The target is the bacterial ribonuclease VapC: MTAFVLDVSVTMAWCFEDESTDATWRLLDQLATDTALVPTIWAPEVANVLLVAERRRRLDRAQSRAFTARLLSLPIVVEGATRGHVLRTVLTLGRETGLAAYDAIYLDLAIRHDLPLATLDRSMRAAARKSRTRVLPS

The starting binder is a 73-residue miniprotein: LSEEEERRIRLRRRLEILKIKADRLSFSLGGDARAKVAAEAPRLGERFDAATTADEEERVVEEFSRAIEEVFR

Predicted complex (target, then binder):
């Protein structure tokens, strides 16, 4: 069963000690039985956060490799969108919500599947609530 | 998939989740707690991989879970 659409902010809370809470750990625990859904931009965004963190010496390359290997072992399913869908529907959603396109892609995916959006980002949480999309952690 | 195959898949996922939690403990805790988690996690992973039954896999996952819980207590 698919539990939620997974944003980068929740993903990285599993990596960095100072970003994790009991609530974000409970979301990780759900992936023992359930599936997370992500857009194609999710993996490049995770990679970028790891590269920035390495440059700032928040973690080393061995730690990044371990984390990415573990993410690849979890039931995180990628769903792409057509360029037409992105350039029309997602763009419109971005205008309506004030979200950047990359954030609107996550909200669009959650709306289309009638799934909660798992995010720590305040703007994404607010936009989801206005769209009557459940937000995790609540 | 059979019930046993589904169970073993879920146990693998629990193991990987526990490895994520153990990595975090290793980064943030020093001394005996960190050393204990760092030493046990690879051995538990090897025992899981060597297991031939879901019951054996589950015992490894439960042992790992308890080891992590003890660090938080």
């Amino acid at each position: 069963m698919t539990a939620f659409v997974l944003d980068v902010s929740v993903t990285m809370a599993w990596c960095f000690e100072d970003e994790s809470t009991d609530a974000t750990w409970r979301l990780l625990d759900q992936l023992a039985t359930d599936t997370a859904l992500v857009p194609t931009i999710w993996a490049p965004e995770v990679a970028n956060v790891l590269l920035v963190a390495e440059r700032r010496r928040r973690l080393d390359r061995a730690q990044s490799r371990a984390f990415t290997a573990r993410l690849l072992s979890l039931p995180i399913v990628v769903e792409g969108a057509t360029r037409g869908h992105v350039l029309r529907t997602v763009l419109t959603l971005g205008r309506e919500t004030g979200l950047a396109a990359y954030d609107a892609i996550y909200l669009d995916l959650a709306i289309r599947h009638d799934l909660p959006l798992a995010t720590l980002d305040r703007s994404m949480r607010a936009a989801a609530r206005k769209s009557r999309t459940r937000v995790l952690p609540s | 998939l059979s019930e046993e195959e589904e169970r073993r898949i879920r146990l693998r996922r629990r193991l990987e989740i526990l490895k994520i939690k153990a990595d975090r403990l290793s980064f943030s805790l020093g001394g005996d707690a960190r050393a204990k988690v760092a030493a046990e996690a690879p051995r538990l992973g090897e025992r899981f991989d060597a297991a031939t039954t879901a019951d054996e896999e589950e015992r490894v996952v439960e042992e790992f879970s308890r080891a992590i819980e003890e660090v938080f207590r």

The site is a mostly helical face of VapC, across which the binder lays its first helix. In the middle, binder Ile17 and Ile20 cover a nonpolar patch formed by target Trp14, Trp25, Leu28, Ala32 and Leu74. Charges line the edges: binder Glu16 and Asp23 pair with target Arg70, and binder Lys21 with target Asp29. Binder Arg10 and Arg13 rest on target Ala32, Thr33 and Pro75 at one end, while binder Arg24 hydrogen bonds to the target around Glu17 and binder Phe27 meets target Gln63 at the other.

All structures and effects described here come from computational prediction, and none has been measured. Each step makes replacements in the template, meaning the best binder so far, and is judged against it.

If the starting binder is edited by Arg13→Met + Asp23→Glu, it is predicted to bind less strongly. In the template, Arg13 lies against target Ala32 and Pro75, and Asp23 forms a salt bridge with target Arg70. Glutamate keeps the charge but carries it one carbon farther out, which may disturb that pairing. The variant cannot be placed reliably on the target, so its contacts are unknown.

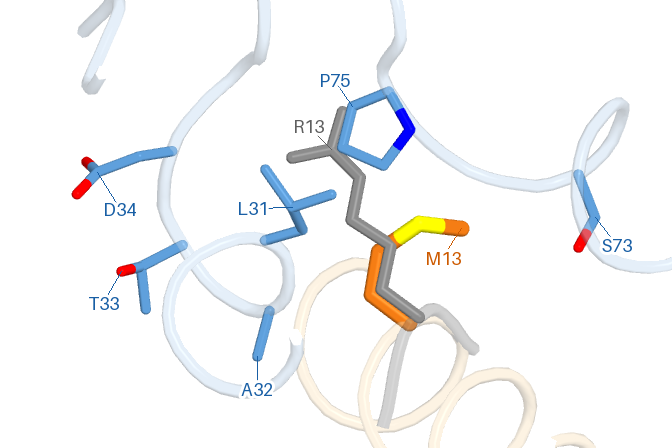
Arg13→Met near target Ala32, Thr33 and Pro75, with the old side chain in gray, the new one in orange and target residues in blue. These views use one predicted model apiece and draw its polar contacts as dashes; the text counts only contacts that most of the models share.

In step 2, Arg13→Met + Lys21→Tyr sharply lowers predicted binding. Binder Lys21 does two jobs, laying its carbon chain on target Trp25 and pairing its amine with target Asp29. Tyrosine cannot form that salt bridge. No dependable complex emerges, but the drop is larger than in step 1, which shares Met13, suggesting that Tyr21 is more costly than Glu23.

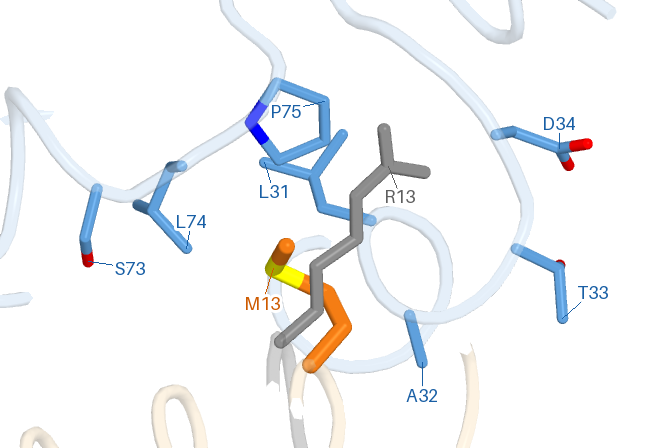
Arg13→Met beside target Ala32, Leu74 and Pro75.

The Glu16→Ser + Ile17→Val + Phe27→Tyr variant is expected to lose affinity. Serine gives up the charge that pairs with target Arg70, valine offers one carbon fewer to target Leu28, Ala32 and Leu74, and tyrosine adds a hydroxyl near target Gln63. With the binding arrangement uncertain, these effects cannot be separated.

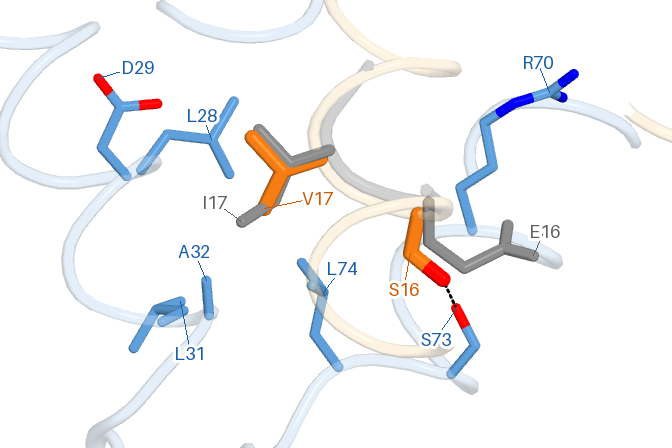
Ile17→Val and Glu16→Ser with target Leu28, Ala32, Arg70 and Ser73.

Given Glu16→Lys + Ile20→Leu + Lys21→Arg, the binder should attach less strongly, by prediction. Two of these replacements are conservative, but Lys16 puts a positive charge where the template has a salt bridge to target Arg70. Repulsion is a plausible cause, although no trustworthy structure is available to confirm it.

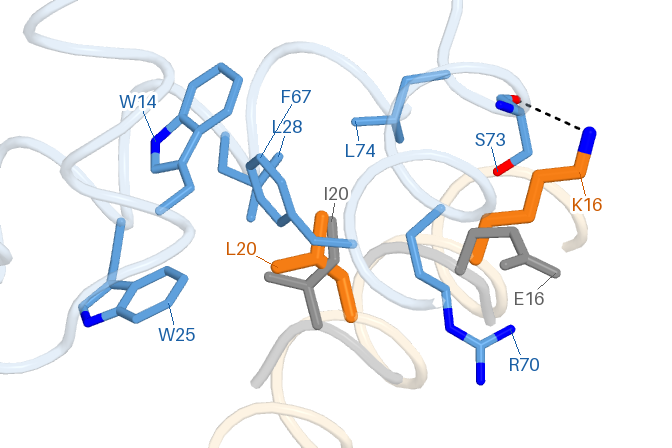
Ile20→Leu and Glu16→Lys with target Trp14, Trp25, Leu28 and Arg70.

In step 5, Glu16→Asn + Lys19→Gln keeps predicted binding about steady. Binder Asn16 gives up the salt bridge with target Arg70 and hydrogen bonds to target Ser73. Binder Gln19 still lies along Arg70, as the lysine does, and adds a hydrogen bond to it. The salt bridge from position 16 thus appears dispensable, at least when its positive neighbor is neutralized too. Since nothing is gained, the template stands.

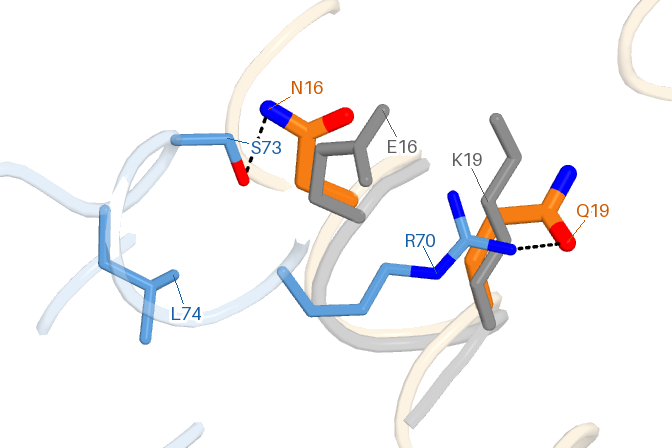
Glu16→Asn and Lys19→Gln beside target Arg70, Ser73 and Leu74.

The Glu16→Arg + Phe27→Tyr variant is computed to lose affinity, and its position on the target is unresolved. As in step 4, a positive side chain takes over from an acidic partner of target Arg70. Binder Tyr27 has also appeared in a weaker variant before, so either replacement could be responsible.

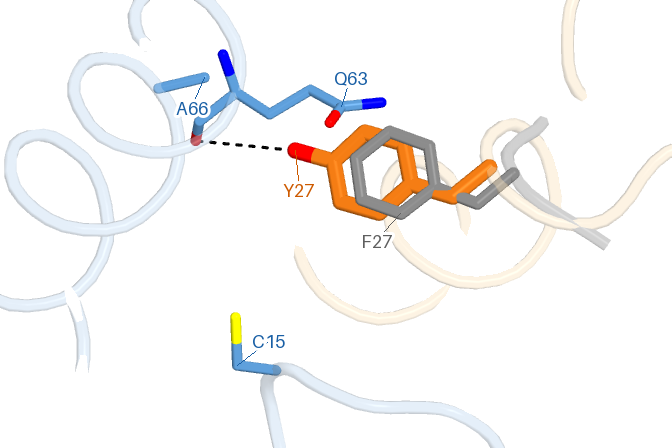
Phe27→Tyr near target Cys15, Gln63 and Ala66.

If the template receives Arg14→Glu + Ile20→Val, it is predicted to bind less strongly. Binder Arg14 only grazes target Ala32, whereas Ile20 reaches target Trp14, Trp25, Leu28 and Arg70. The smaller valine may leave this central space underfilled, but the complex is too uncertain to rule out the charge reversal as the cause.

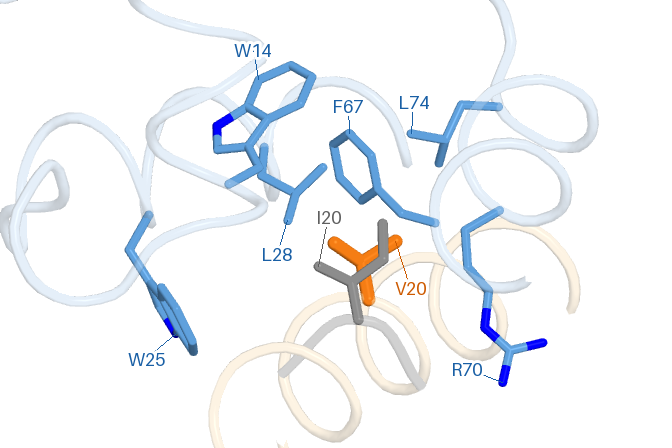
Ile20→Val among target Trp14, Trp25, Leu28 and Arg70.

In step 8, Glu16→Tyr + Ile20→Asp lowers modelled binding severely, leaving no credible arrangement to inspect. Aspartate brings a charge to the middle of the target's nonpolar patch, where it would have to shed its surrounding water. That is the likelier problem, though the bulky Tyr16 may contribute.

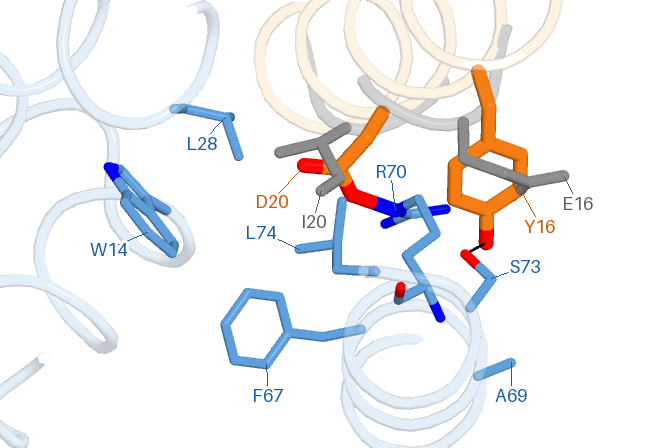
Ile20→Asp and Glu16→Tyr with target Trp14, Leu28, Arg70 and Ser73.

The Arg13→Val + Lys21→Ile variant is expected to lose much of its affinity. Both long, charged side chains become short, branched ones, and isoleucine cannot pair with target Asp29. The new contacts cannot be determined, but as in step 2, a large drop accompanies replacement of binder residues 13 and 21 together.

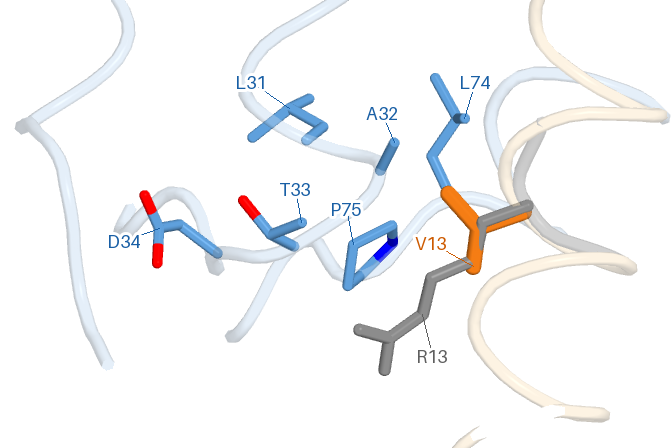
Arg13→Val near target Ala32, Thr33 and Pro75.

With Ile20→Leu + Phe27→Trp, the binder is predicted to bind far more strongly. Binder Leu20 touches the same target residues as isoleucine, while the larger ring of Trp27 keeps target Gln63 and reaches target Phe67. Elsewhere, binder Ile17 adds target Leu31, binder Phe72 meets target Trp25, and binder Arg34 pairs with target Glu17, although Arg24 loses a hydrogen bond to that residue's backbone. The extra nonpolar contact is a reasonable explanation, but neither replacement is tested alone. Both enter the template.

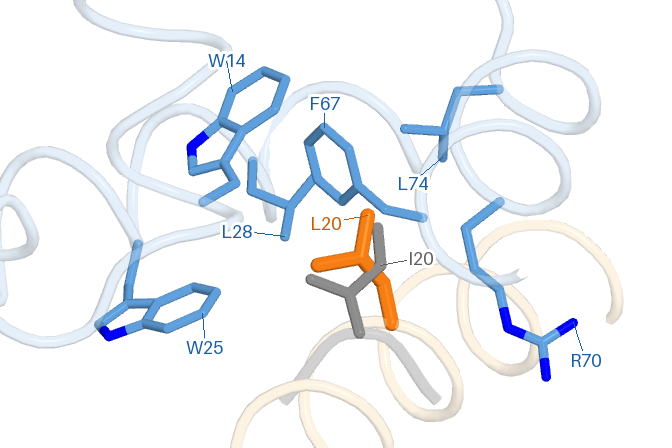
Ile20→Leu among target Trp14, Trp25, Leu28 and Phe67.

In step 11, Ile17→Val + Ser28→Arg greatly lowers predicted binding. Binder Val17 keeps target Leu28, Leu31 and Ala32 but no longer reaches Asp29. Binder Arg28 trades the serine's hydrogen bond to target Glu17 for a salt bridge, while the bridges from binder Arg34 to Glu17 and from binder Glu16 to target Arg70 disappear. The new ion pair seems merely to displace an existing one, and the central packing is thinner.

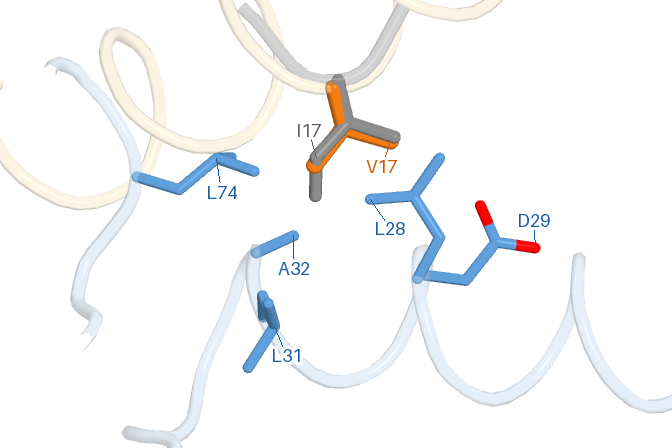
Ile17→Val against target Leu28, Asp29, Leu31 and Ala32.

The Lys19→Gln + Arg34→Glu variant gains predicted affinity and becomes the template. Binder Lys19 holds a positive charge close to target Arg70, and glutamine keeps the contact without the repulsion. This relief may outweigh several losses: binder Glu34, in the second helix, has no lasting contact in place of the salt bridge to target Glu17, binder Ser28 loses its hydrogen bond, and binder Leu20 leaves target Trp14. Gln19 brings no net gain in step 5, however, so its benefit may depend on its company.

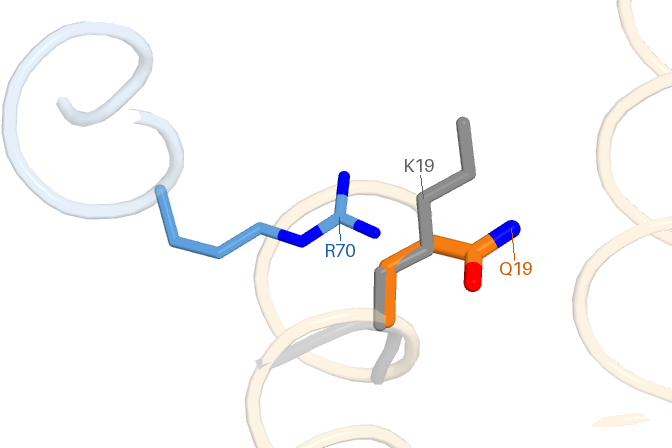
Lys19→Gln beside target Arg70.

If this template is edited by Leu20→Ile + Lys21→Tyr, it is expected to bind far less strongly. Binder Ile20 keeps the leucine's contacts. Tyr21 still lies on target Trp25, but offers target Asp29 a hydrogen bond in place of a salt bridge. Binder Trp27 also parts from target Phe67, and Glu16 and Arg24 each lose a hydrogen bond. Together with steps 2 and 9, this suggests that position 21 needs its charge, though the return to isoleucine may share the blame.

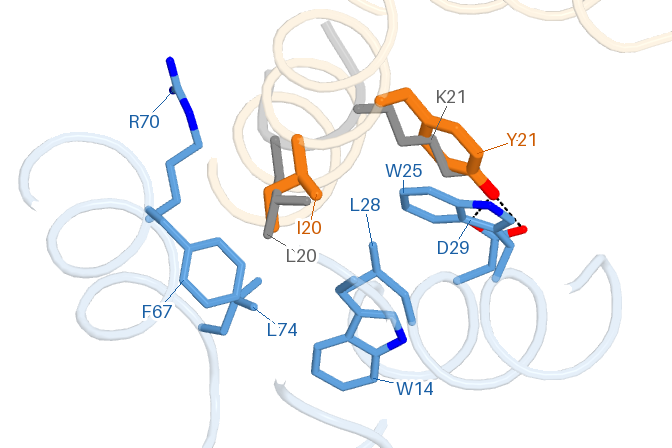
Leu20→Ile and Lys21→Tyr with target Trp25, Leu28, Asp29 and Arg70.

In step 14, Leu20→Lys + Arg24→Met lowers computed binding steeply, and the binder shifts on the target. Binder Lys20 leaves target Trp25 and Leu28 to hydrogen bond with the backbone of target Ser73. Binder Met24 loses the arginine's hydrogen bonds to target Phe16 and Ser20 and settles among target Trp14, Trp25, Arg70 and Leu74. Binder Arg10 and Arg13 lose their contacts. The nonpolar patch appears to reject the charge and take up the methionine instead.

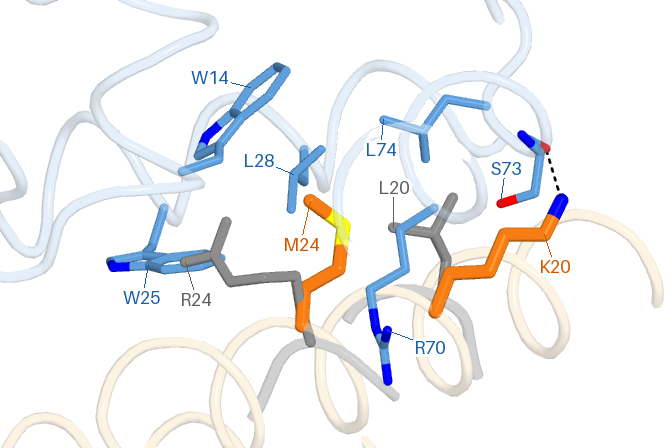
Arg24→Met and Leu20→Lys with target Trp14, Trp25, Ser73 and Leu74, the old binder laid onto the new pose.

The Arg13→Thr + Glu16→Val variant is predicted to keep roughly the template's affinity and is not adopted. Binder Thr13 holds target Pro75 but not Ala32. Binder Val16 exchanges the glutamate's salt bridge and hydrogen bond for nonpolar contact with target Arg70, Ser73 and Leu74, while binder Gln19 picks up a hydrogen bond to Arg70. Gains and losses seem to cancel, and neither Arg13 nor Glu16 looks indispensable.

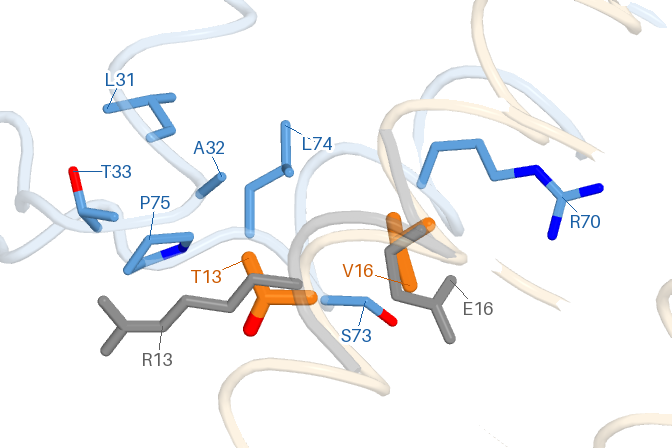
Arg13→Thr and Glu16→Val with target Ala32, Arg70, Ser73 and Pro75.

Edited by Arg10→Val + Glu16→His, the binder is predicted to bind more strongly. Binder Val10 touches target Ala32 as well as Thr33, and its compact side chain may suit these small residues. Binder His16 gives up the salt bridge and hydrogen bonds to the backbone of target Ser73, while binder Gln19 again bonds to target Arg70. The credit cannot be divided, and both replacements are carried forward.

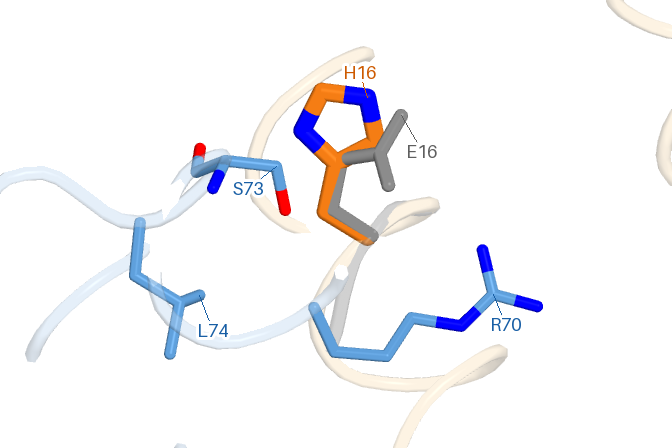
Glu16→His beside target Arg70, Ser73 and Leu74.

In step 17, Glu6→Arg + Leu25→Phe + Phe72→Met raises predicted binding, and all three join the template. Binder Phe25 reaches target Trp25, with which the leucine has no stable contact. Binder Met72, in the third helix, touches that same tryptophan, as the phenylalanine before it does. Position 6 stays clear of the target in both forms. Fuller enclosure of the tryptophan ring is the most natural reading.

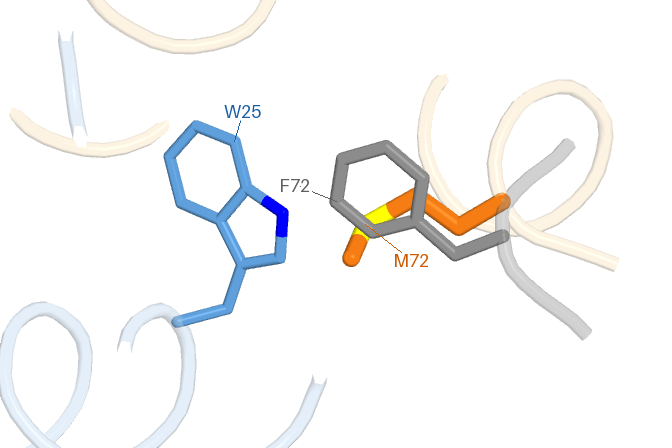
Phe72→Met against target Trp25.

The Arg13→Glu + His16→Thr + Met72→Lys variant is expected to lose a great deal of affinity. It reverses the charge beside target Ala32 and Pro75, shortens the side chain that bonds to target Ser73, and puts a charge in place of the methionine on target Trp25. Any of these could matter, and the modelled complex is too unreliable to say which.

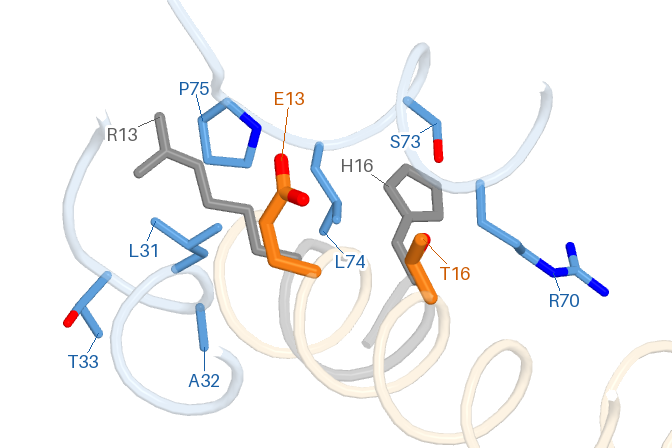
Arg13→Glu and His16→Thr with target Ala32, Ser73 and Pro75.

The best design overall is the template from step 17, which has a confidently modelled interface and far stronger predicted binding than the starting binder: LSEEERRRIVLRRRLHILQLKADRFSWSLGGDAEAKVAAEAPRLGERFDAATTADEEERVVEEFSRAIEEVMR

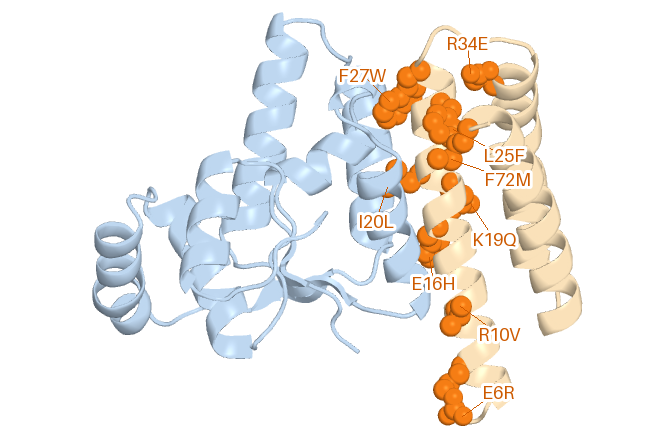
The final complex, with the target in pale blue, the binder in pale orange and side chains that differ from the start as orange spheres.

The predictions favor a binder helix with a nonpolar center and well-matched polar edges. Binder Ile17 and Leu20 carry the center, around target Leu28, and variants with valine or a charge there all fare worse. Large nonpolar side chains extend the contact: binder Trp27 reaches target Phe67, and binder Phe25 and Met72 flank target Trp25. At the far end, a compact binder Val10 suits target Ala32 and Thr33, with Arg13 resting on target Pro75.

At the edges, the favored design keeps binder Lys21 paired with target Asp29, binder Asp23 paired with target Arg70, and binder Arg24 lying against target Cys15, Glu17 and Trp25. Every variant that replaces Lys21 is predicted to be weaker, even with arginine. Near target Arg70 and Ser73, the preference is for hydrogen bonding groups that carry little or no charge, here binder His16 and Gln19, and positive side chains at those positions are best avoided. Because all these replacements are made in combination, the preferences are firmer as a pattern than for any single residue.